The target was a DUF2750 domain-containing protein from Gammaproteobacteria: MLQDSATSQANYERFISRVLESGEVWGIQHEDGTWATSESNEYEDTVVYLFWSDKAYAQRQCKEEWNNSEPSKILLDSFIDNWLKGMHEDGHLVGPNWDAQLFGKEIEPIEIAEQLTNIHS

The starting nanobody, numbered straight along its chain, was: EVQLVESGGGVVQPGRSLRLSCAASGFSLSSYGMHWVRQAPGKGLEWIGNIFSDGTANYNPSLKSLVTISRDDSTNTLYLQMNSLRAEDTAIYYCARSKDYSVDYDYWGKGTLVTVSS

In silico complex, binder last:
């Protein structure tokens, strides 16, 4: 439990730092145009959208049921201005840099947007 | 009022290329995600690809080498270029609008029919 929480926090922090450095966010897009999601473990009837800081992280998830899905790049400015804004309005959560078993933190879109715009406070 | 009008469909021979257009009005293509989807006779919808509000395009992996999506913001027109057409590409082709992260299309065109036949 505590080790999983510490690892999830480290993965979240790495997501923020690498995205700021690269200007890129990676999702997994399915053949039908939808994006990789999970059901929230913390909230009922809530969708968690999954993103990775590096293409390789997303690519490692494209196996088994996601075998026909691909990493798709999202530019950072668009991620903040369109994706996070829209997901906040729709009540979705974000799962940044979840591991191969799809464990990780569930973060409010507005919290991630604040981290990506206020890194040097 | 938001409108999407597809054009450029018709009968084409196998192996040929075809470019479809989707004229948008009532909104700017640079403010939404735009998609091309198709429906072959007796089949469900198949997602071809999208172009995000920032101009980044993504494609169904099985079609990726055969299609290109682009847009012209000055004419507010979305394009689908299809190459090496085959009989299985026969379908009604639609353009559709969504938020970038979504395939919950809020507006659709009426579609344009492409028939690939000798």
């Amino acid at each position: 439990m505590l080790q999983d929480s510490a690892t999830s926090q480290a993965n979240y922090e790495r997501f923020i730092s690498r995205v700021l450095e690269s200007g890129e966010v990676w999702g997994i897009q399915h053949e039908d145009g939808t994006w990789a999601t999970s059901e929230s473990n913390e909230y009922e009837d809530t969708v968690v959208y999954l993103f990775w800081s590096d293409k390789a992280y997303a690519q490692r998830q494209c196996k088994e049921e996601w075998n026909n899905s691909e990493p798709s790049k999202i530019l950072l400015d668009s991620f903040i201005d369109n994706w996070l804004k829209g997901m906040h309005e729709d009540g979705h959560l974000v799962g940044p840099n979840w591991d191969a078993q799809l464990f990780g933190k569930e973060i409010e879109p507005i919290e991630i947007a604040e981290q990506l715009t206020n890194i040097h406070s | 009022e938001v409108q999407l009008v597809e054009s450029g469909g018709g009968v084409v021979q196998p192996g040929r290329s075809l470019r479809l257009s989707c004229a948008a009005s009532g909104f700017s293509l640079s403010s939404y995600g735009m998609h091309w989807v198709r429906q072959a006779p007796g089949k469900g919808l198949e997602w071809i690809g999208n172009i995000f509000s920032d101009g980044t395009a993504n494609y169904n992996p099985s079609l990726k080498s055969l299609v290109t999506i682009s847009r012209d913001d000055s004419t507010n027109t979305l394009y689908l270029q299809m190459n090496s057409l085959r009989a299985e590409d026969t379908a009604i082709y639609y353009c559709a609008r969504s938020k970038d992260y979504s395939v919950d299309y809020d507006y659709w065109g009426k579609g344009t029919l492409v028939t690939v036949s000798s």

Every structure and every change in binding described here was predicted by computation rather than measured.

## Mutant 1: D100->F

We began in the binder's CDR3 with D100->F. The aspartate had hydrogen-bonded to target S78 and rested against target W83. The swap was predicted to strengthen binding, and this mutant became the running best.

The phenylalanine lay against N82 and W83 on a target helix, where a nonpolar ring probably fitted better than a charge. Elsewhere, binder N50 gained a hydrogen bond to target Q29, and binder K99 lost its salt bridge to target E89.

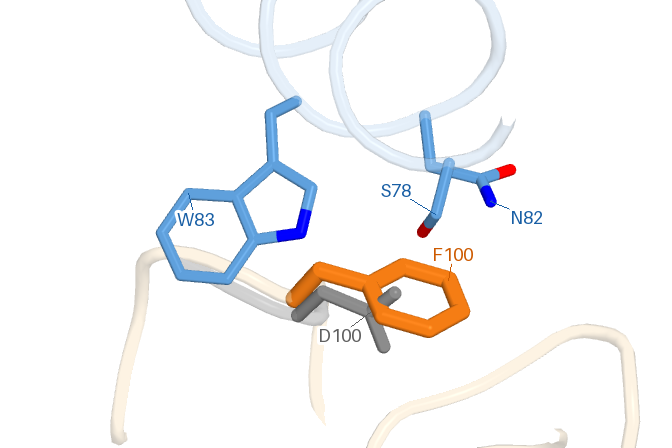
D100->F is shown with the old side chain in gray, the new one in orange, and target S78, N82 and W83 in blue. The close-ups each come from a single predicted structure, whose polar contacts are dashed; only those that persist from model to model count as bonds in the text.

## Mutant 2: F100->M

Next, F100->M replaced that ring beside target N82 and W83 with a flexible, nonpolar chain. The result was a predicted loss, so phenylalanine stayed.

Methionine reached the same two residues. Greasiness alone was apparently not enough, and the ring's rigidity may have mattered.

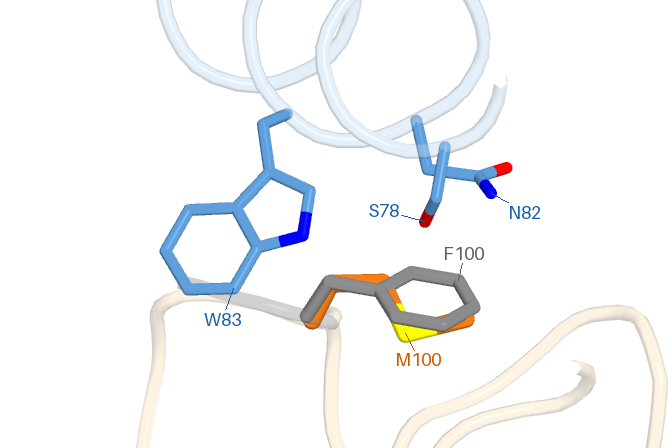
F100->M is shown beside target S78, N82 and W83.

## Mutant 3: F100->R

What about a positive charge? F100->R put arginine where the ring had met target N82 and W83. This was expected to hurt badly, and it was dropped.

No reliable bound structure emerged. A long, charged chain was plausibly a poor cover for this partly nonpolar patch.

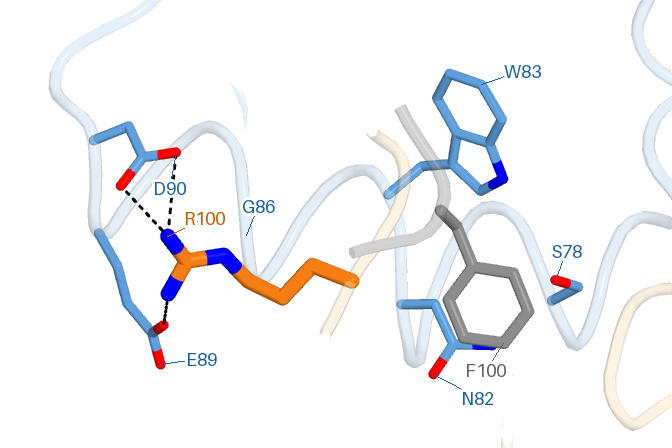
F100->R is shown with target S78, N82, W83, G86, E89 and D90.

## Mutant 4: Y101->Q

One step along CDR3 came Y101->Q. The tyrosine had nestled among target Y49, W83, G86, M87 and H92, hydrogen-bonding to D90 and the backbone of G86. The swap was predicted to be strongly deleterious.

The complex could not be modelled with confidence. Glutamine could still offer hydrogen bonds, so the likelier problem was losing a broad ring from this largely hydrophobic pocket.

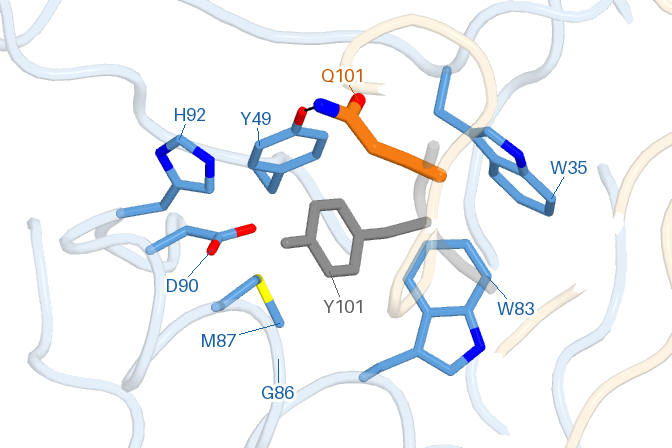
Y101->Q is shown among target residues including Y49, W83, M87 and D90.

## Mutant 5: N50->S/F52->I/Y101->A

Three side chains shrank together in N50->S/F52->I/Y101->A. In CDR2, N50 had hydrogen-bonded to target Q29 and F52 had leaned on target W35 and W83, while Y101 had filled the pocket. A large loss was predicted, and none of the swaps was kept.

The binder's placement became uncertain. Emptying the pocket was a natural suspect after the glutamine result, but the three effects could not be separated.

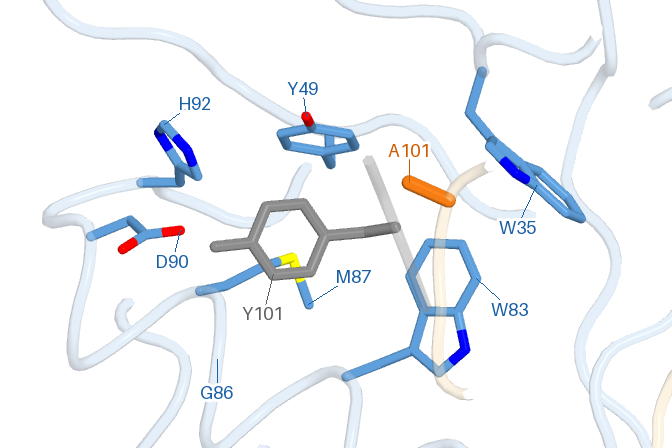
Y101->A is shown with target residues including Y49, W83, M87 and H92.

## Mutant 6: D54->G/F100->D/V103->T

D54->G/F100->D/V103->T also spanned CDR2 and CDR3. Binder D54 had touched target L75, F100 had covered target N82 and W83, and V103 had sat against the target loop at G33 and T34. Binding was predicted to weaken greatly.

There was no dependable structure to inspect. Restoring aspartate at 100 presumably gave back the earlier gain, though the other swaps may have added to the cost.

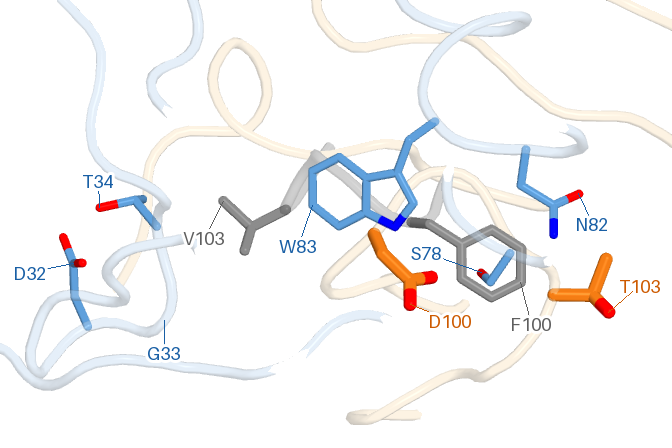
F100->D/V103->T is shown with target D32, G33, T34, S78, N82 and W83.

## Mutant 7: F52->N

F52->N put a small amide in CDR2, where phenylalanine had contacted target W35 and W83. It was expected to hurt, and the running best stood.

The asparagine only grazed target S78 and W83. It was probably too polar to partner two tryptophans well.

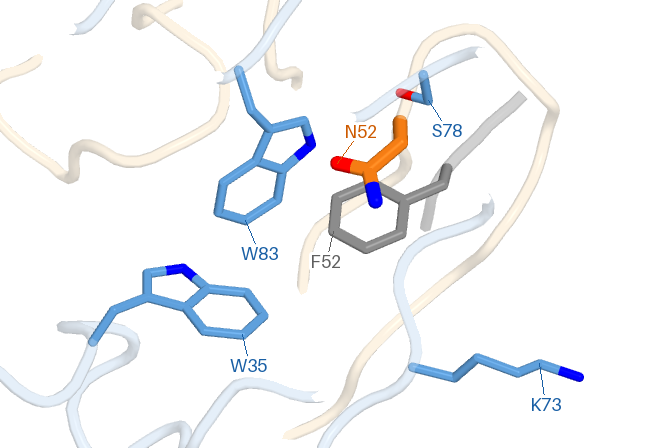
F52->N is shown near target W35, K73, S78 and W83.

## Mutant 8: F52->L/S53->D/Y101->W

Then came F52->L/S53->D/Y101->W. In the running best, F52 lay against the two target tryptophans, S53 had no lasting contact, and Y101 occupied the pocket. Together the swaps were predicted to be beneficial, and all three entered the running best.

L52 kept a nonpolar contact with target W83, and D53 hydrogen-bonded to target S78 and N82. W101 sat against target Y49, W83, G86 and M87, keeping the bond to D90 but losing the G86 backbone bond and the H92 contact. Binder F100 gained a backbone hydrogen bond to target W35, while binder N50 let go of target Q29. The new polar bonds or the larger ring could have explained the gain, but neither was tested alone here.

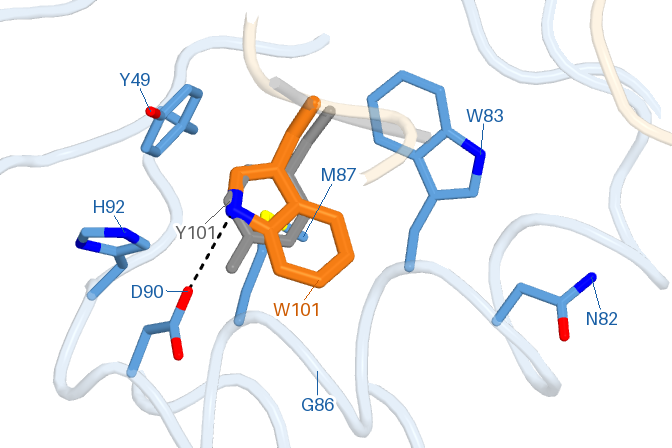
Y101->W is shown among target Y49, N82, W83, G86, M87, D90 and H92.

## Mutant 9: F100->S/S102->Y/V103->T

F100->S/S102->Y/V103->T reworked CDR3. F100 had lain on target N82 and W83, S102 had only brushed target W35, and V103 had met target G33 and T34. The combination brought a large predicted loss.

S100 kept the backbone bond and its contact with target W83, but lost N82. Y102 merely skimmed target W35 and Y49, and T103 touched what valine had. Binder D54 even gained contacts, with target S78 and the L75 backbone. These modest shifts did not explain so large a loss, although added polarity at 100 and 103 may have contributed.

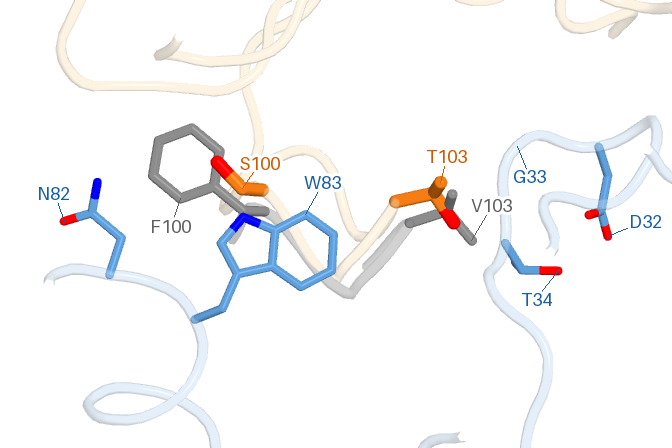
F100->S/V103->T is shown with target D32, G33, T34, N82 and W83.

## Mutant 10: F100->P

With F100->P, proline replaced the residue that touched target N82 and W83 and bonded through its backbone to target W35. The swap was predicted to be neutral, and phenylalanine was retained.

Proline lost target N82 but kept the other two interactions. Binder L52 now reached target W35, while D53 and D54 gained hydrogen bonds to target W83 and the L75 backbone, respectively. These may have compensated, or a rigid nonpolar ring may have sufficed without being aromatic.

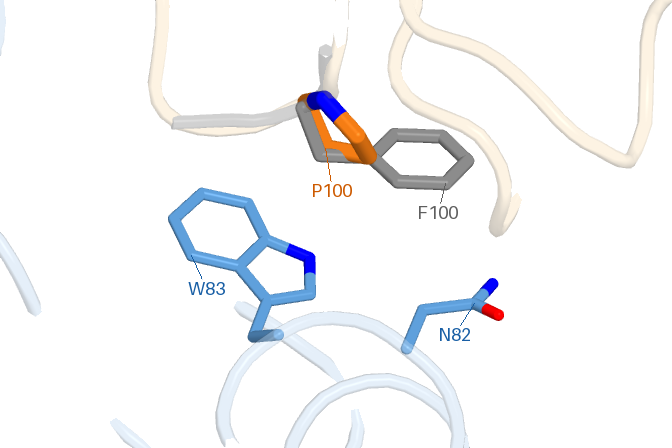
F100->P is shown beside target N82 and W83.

## Mutant 11: N58->L

Back in CDR2, N58->L replaced an asparagine that lay against target Q29 and hydrogen-bonded to both Q29 and S72, on the target's strands. It was predicted to weaken binding.

Leucine still touched target Q29 but could make neither bond, which was the likely cost. Binder W47, D53 and P61 also lost their contacts with target Q29, N82 and E70, respectively.

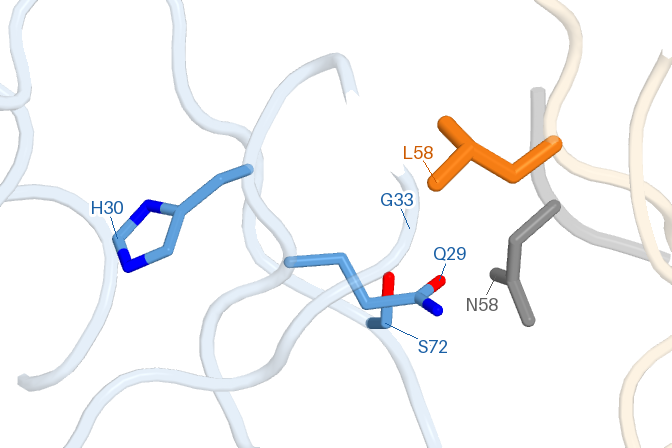
N58->L is shown with target Q29, H30, G33 and S72.

## Mutant 12: D53->G

D53->G removed the CDR2 side chain that bonded to target S78 and N82. This was predicted to be deleterious, so aspartate remained.

Glycine made no stable contact, and a new bond from binder D54 to the target L75 backbone apparently did not make up for it. That suggested the hydrogen bonds of D53 were useful in their own right.

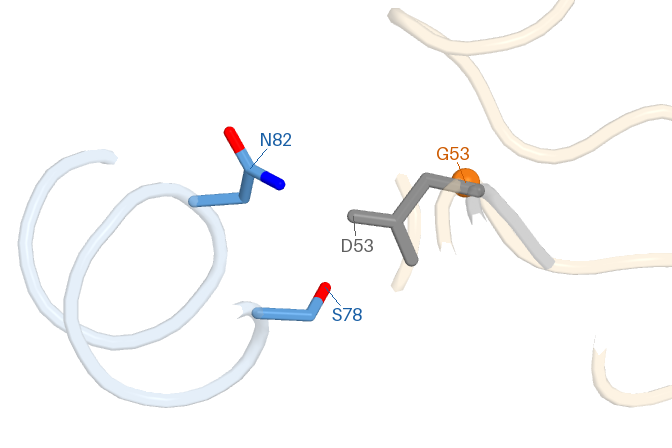
D53->G is shown beside target S78 and N82.

## Mutant 13: W101->L

W101->L put a branched aliphatic chain where tryptophan had contacted target Y49, W83, G86 and M87 and bonded to D90. It was expected to hurt severely.

The modelling settled on no convincing complex. The pocket seemed to need more than hydrophobicity, probably a large, flat ring.

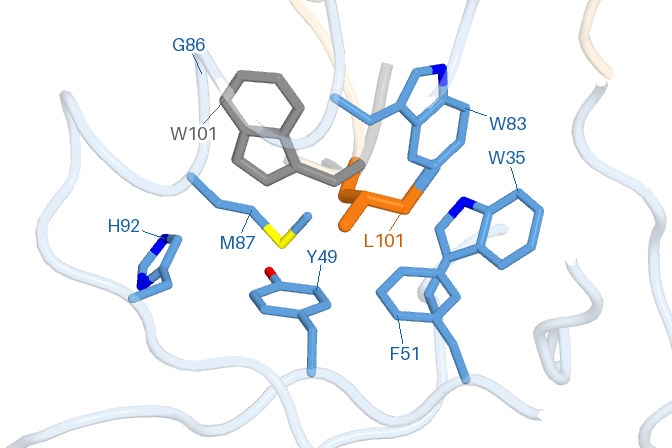
W101->L is shown among target residues including Y49, F51, W83 and M87.

## Mutant 14: D53->Y

D53->Y offered target S78 and N82 a tyrosine in place of their hydrogen-bonding partner, the aspartate. The predicted loss was large.

No trustworthy arrangement was found. Since tyrosine fared worse than glycine, its bulk may have crowded the helix as well as removing the bonds.

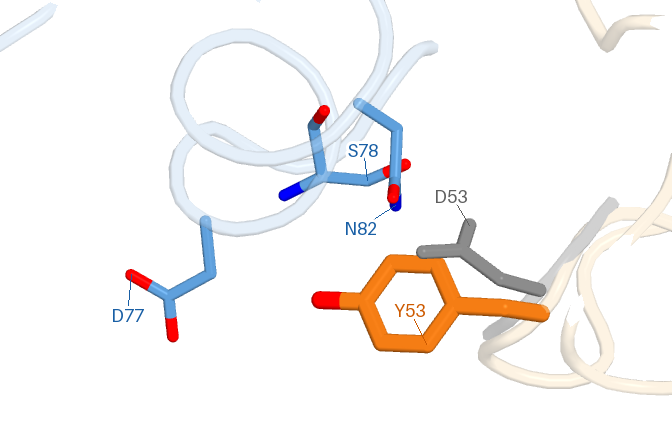
D53->Y is shown near target D77, S78 and N82.

## Mutant 15: D54->T

Next door in CDR2, D54->T changed a residue that rested on target L75. This gave a predicted gain and became the running best.

Threonine touched the same leucine, and an uncharged side chain with a methyl group plausibly suited it better. Binder N50 regained its bond to target Q29, L52 shifted to target W35, and W101 reached target H92, though its bond to D90 was no longer evident. Binder P61 lost contact with target E70.

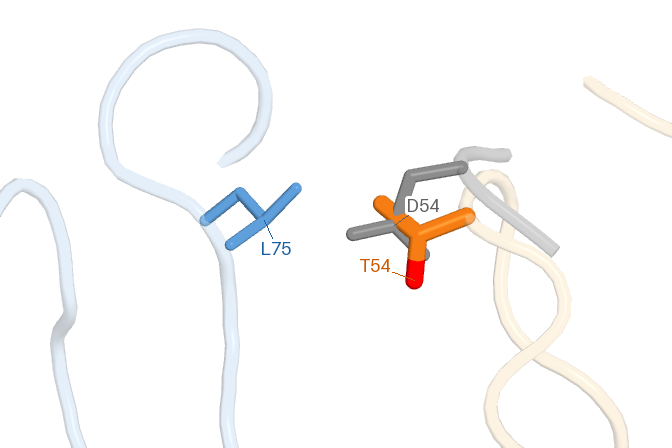
D54->T is shown beside target L75.

## Mutant 16: L52->V/N58->Y/W101->F

L52->V/N58->Y/W101->F altered three contact points. L52 had touched target W35, N58 had bonded to target Q29 and S72, and W101 had filled the pocket. The set was predicted to weaken binding sharply and was not kept.

V52 had no consistent contact. Y58 lay on target Q29, W35 and S72, trading the old hydrogen bonds for one to the K73 backbone. F101 touched the same pocket residues as tryptophan. Binder K99 regained its salt bridge to target E89, and N50 lost its bond to target Q29. The missing bonds and smaller side chains at 52 and 101 were plausible causes, but no single swap could be blamed.

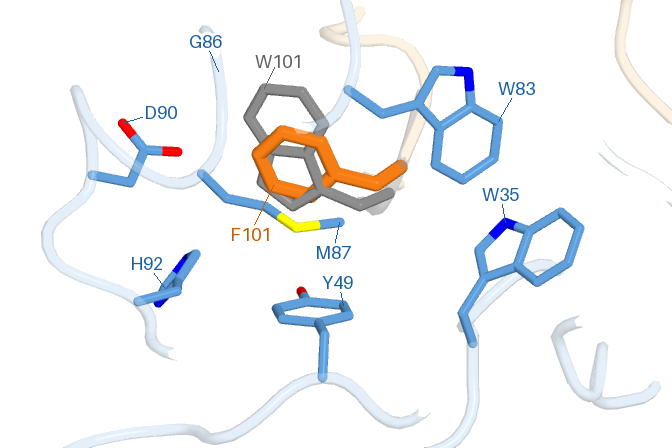
W101->F is shown among target residues including Y49, W83, M87 and H92.

## The overall best and what the target favored

The best design was mutant 15, carrying F52->L/S53->D/D54->T/D100->F/Y101->W. It had a confidently modelled interface and a large predicted gain over the start.

Its sequence was: EVQLVESGGGVVQPGRSLRLSCAASGFSLSSYGMHWVRQAPGKGLEWIGNILDTGTANYNPSLKSLVTISRDDSTNTLYLQMNSLRAEDTAIYYCARSKFWSVDYDYWGKGTLVTVSS

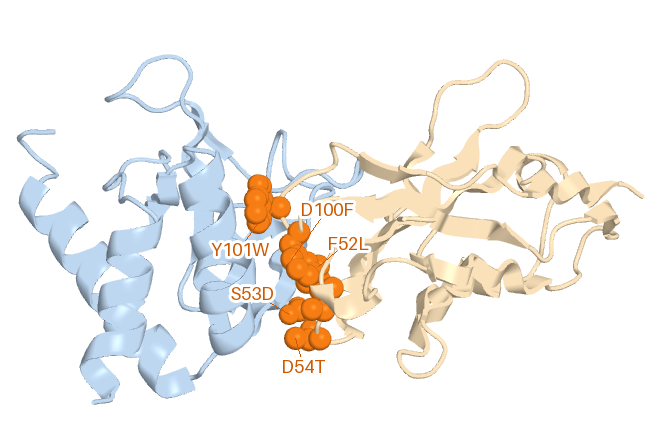
The whole final complex is shown with the target in pale blue, the binder in pale orange, and side chains that differ from the start as orange spheres.

So what did this target want? Above all, the predictions favored a large aromatic at binder position 101, tryptophan or tyrosine, in the pocket formed by target Y49, W83, G86, M87 and H92. At 100 they favored a rigid nonpolar ring against target W83, with phenylalanine and proline about equal.

In CDR2, they favored leucine or phenylalanine at 52 near the target tryptophans, aspartate at 53 for target S78 and N82, threonine at 54 against target L75, and asparagine at 58 for target Q29 and S72. Binder W47 and V103 lay along the target loop around G33, and K64 and K99 formed salt bridges with target E70 and D90, though none of these four was tested alone.

The predictions argued against small or nonaromatic residues at 101, charged or flexible ones at 100, a small polar residue at 52, glycine or a bulky ring at 53, and trading the hydrogen bonds at 58 for nonpolar contact.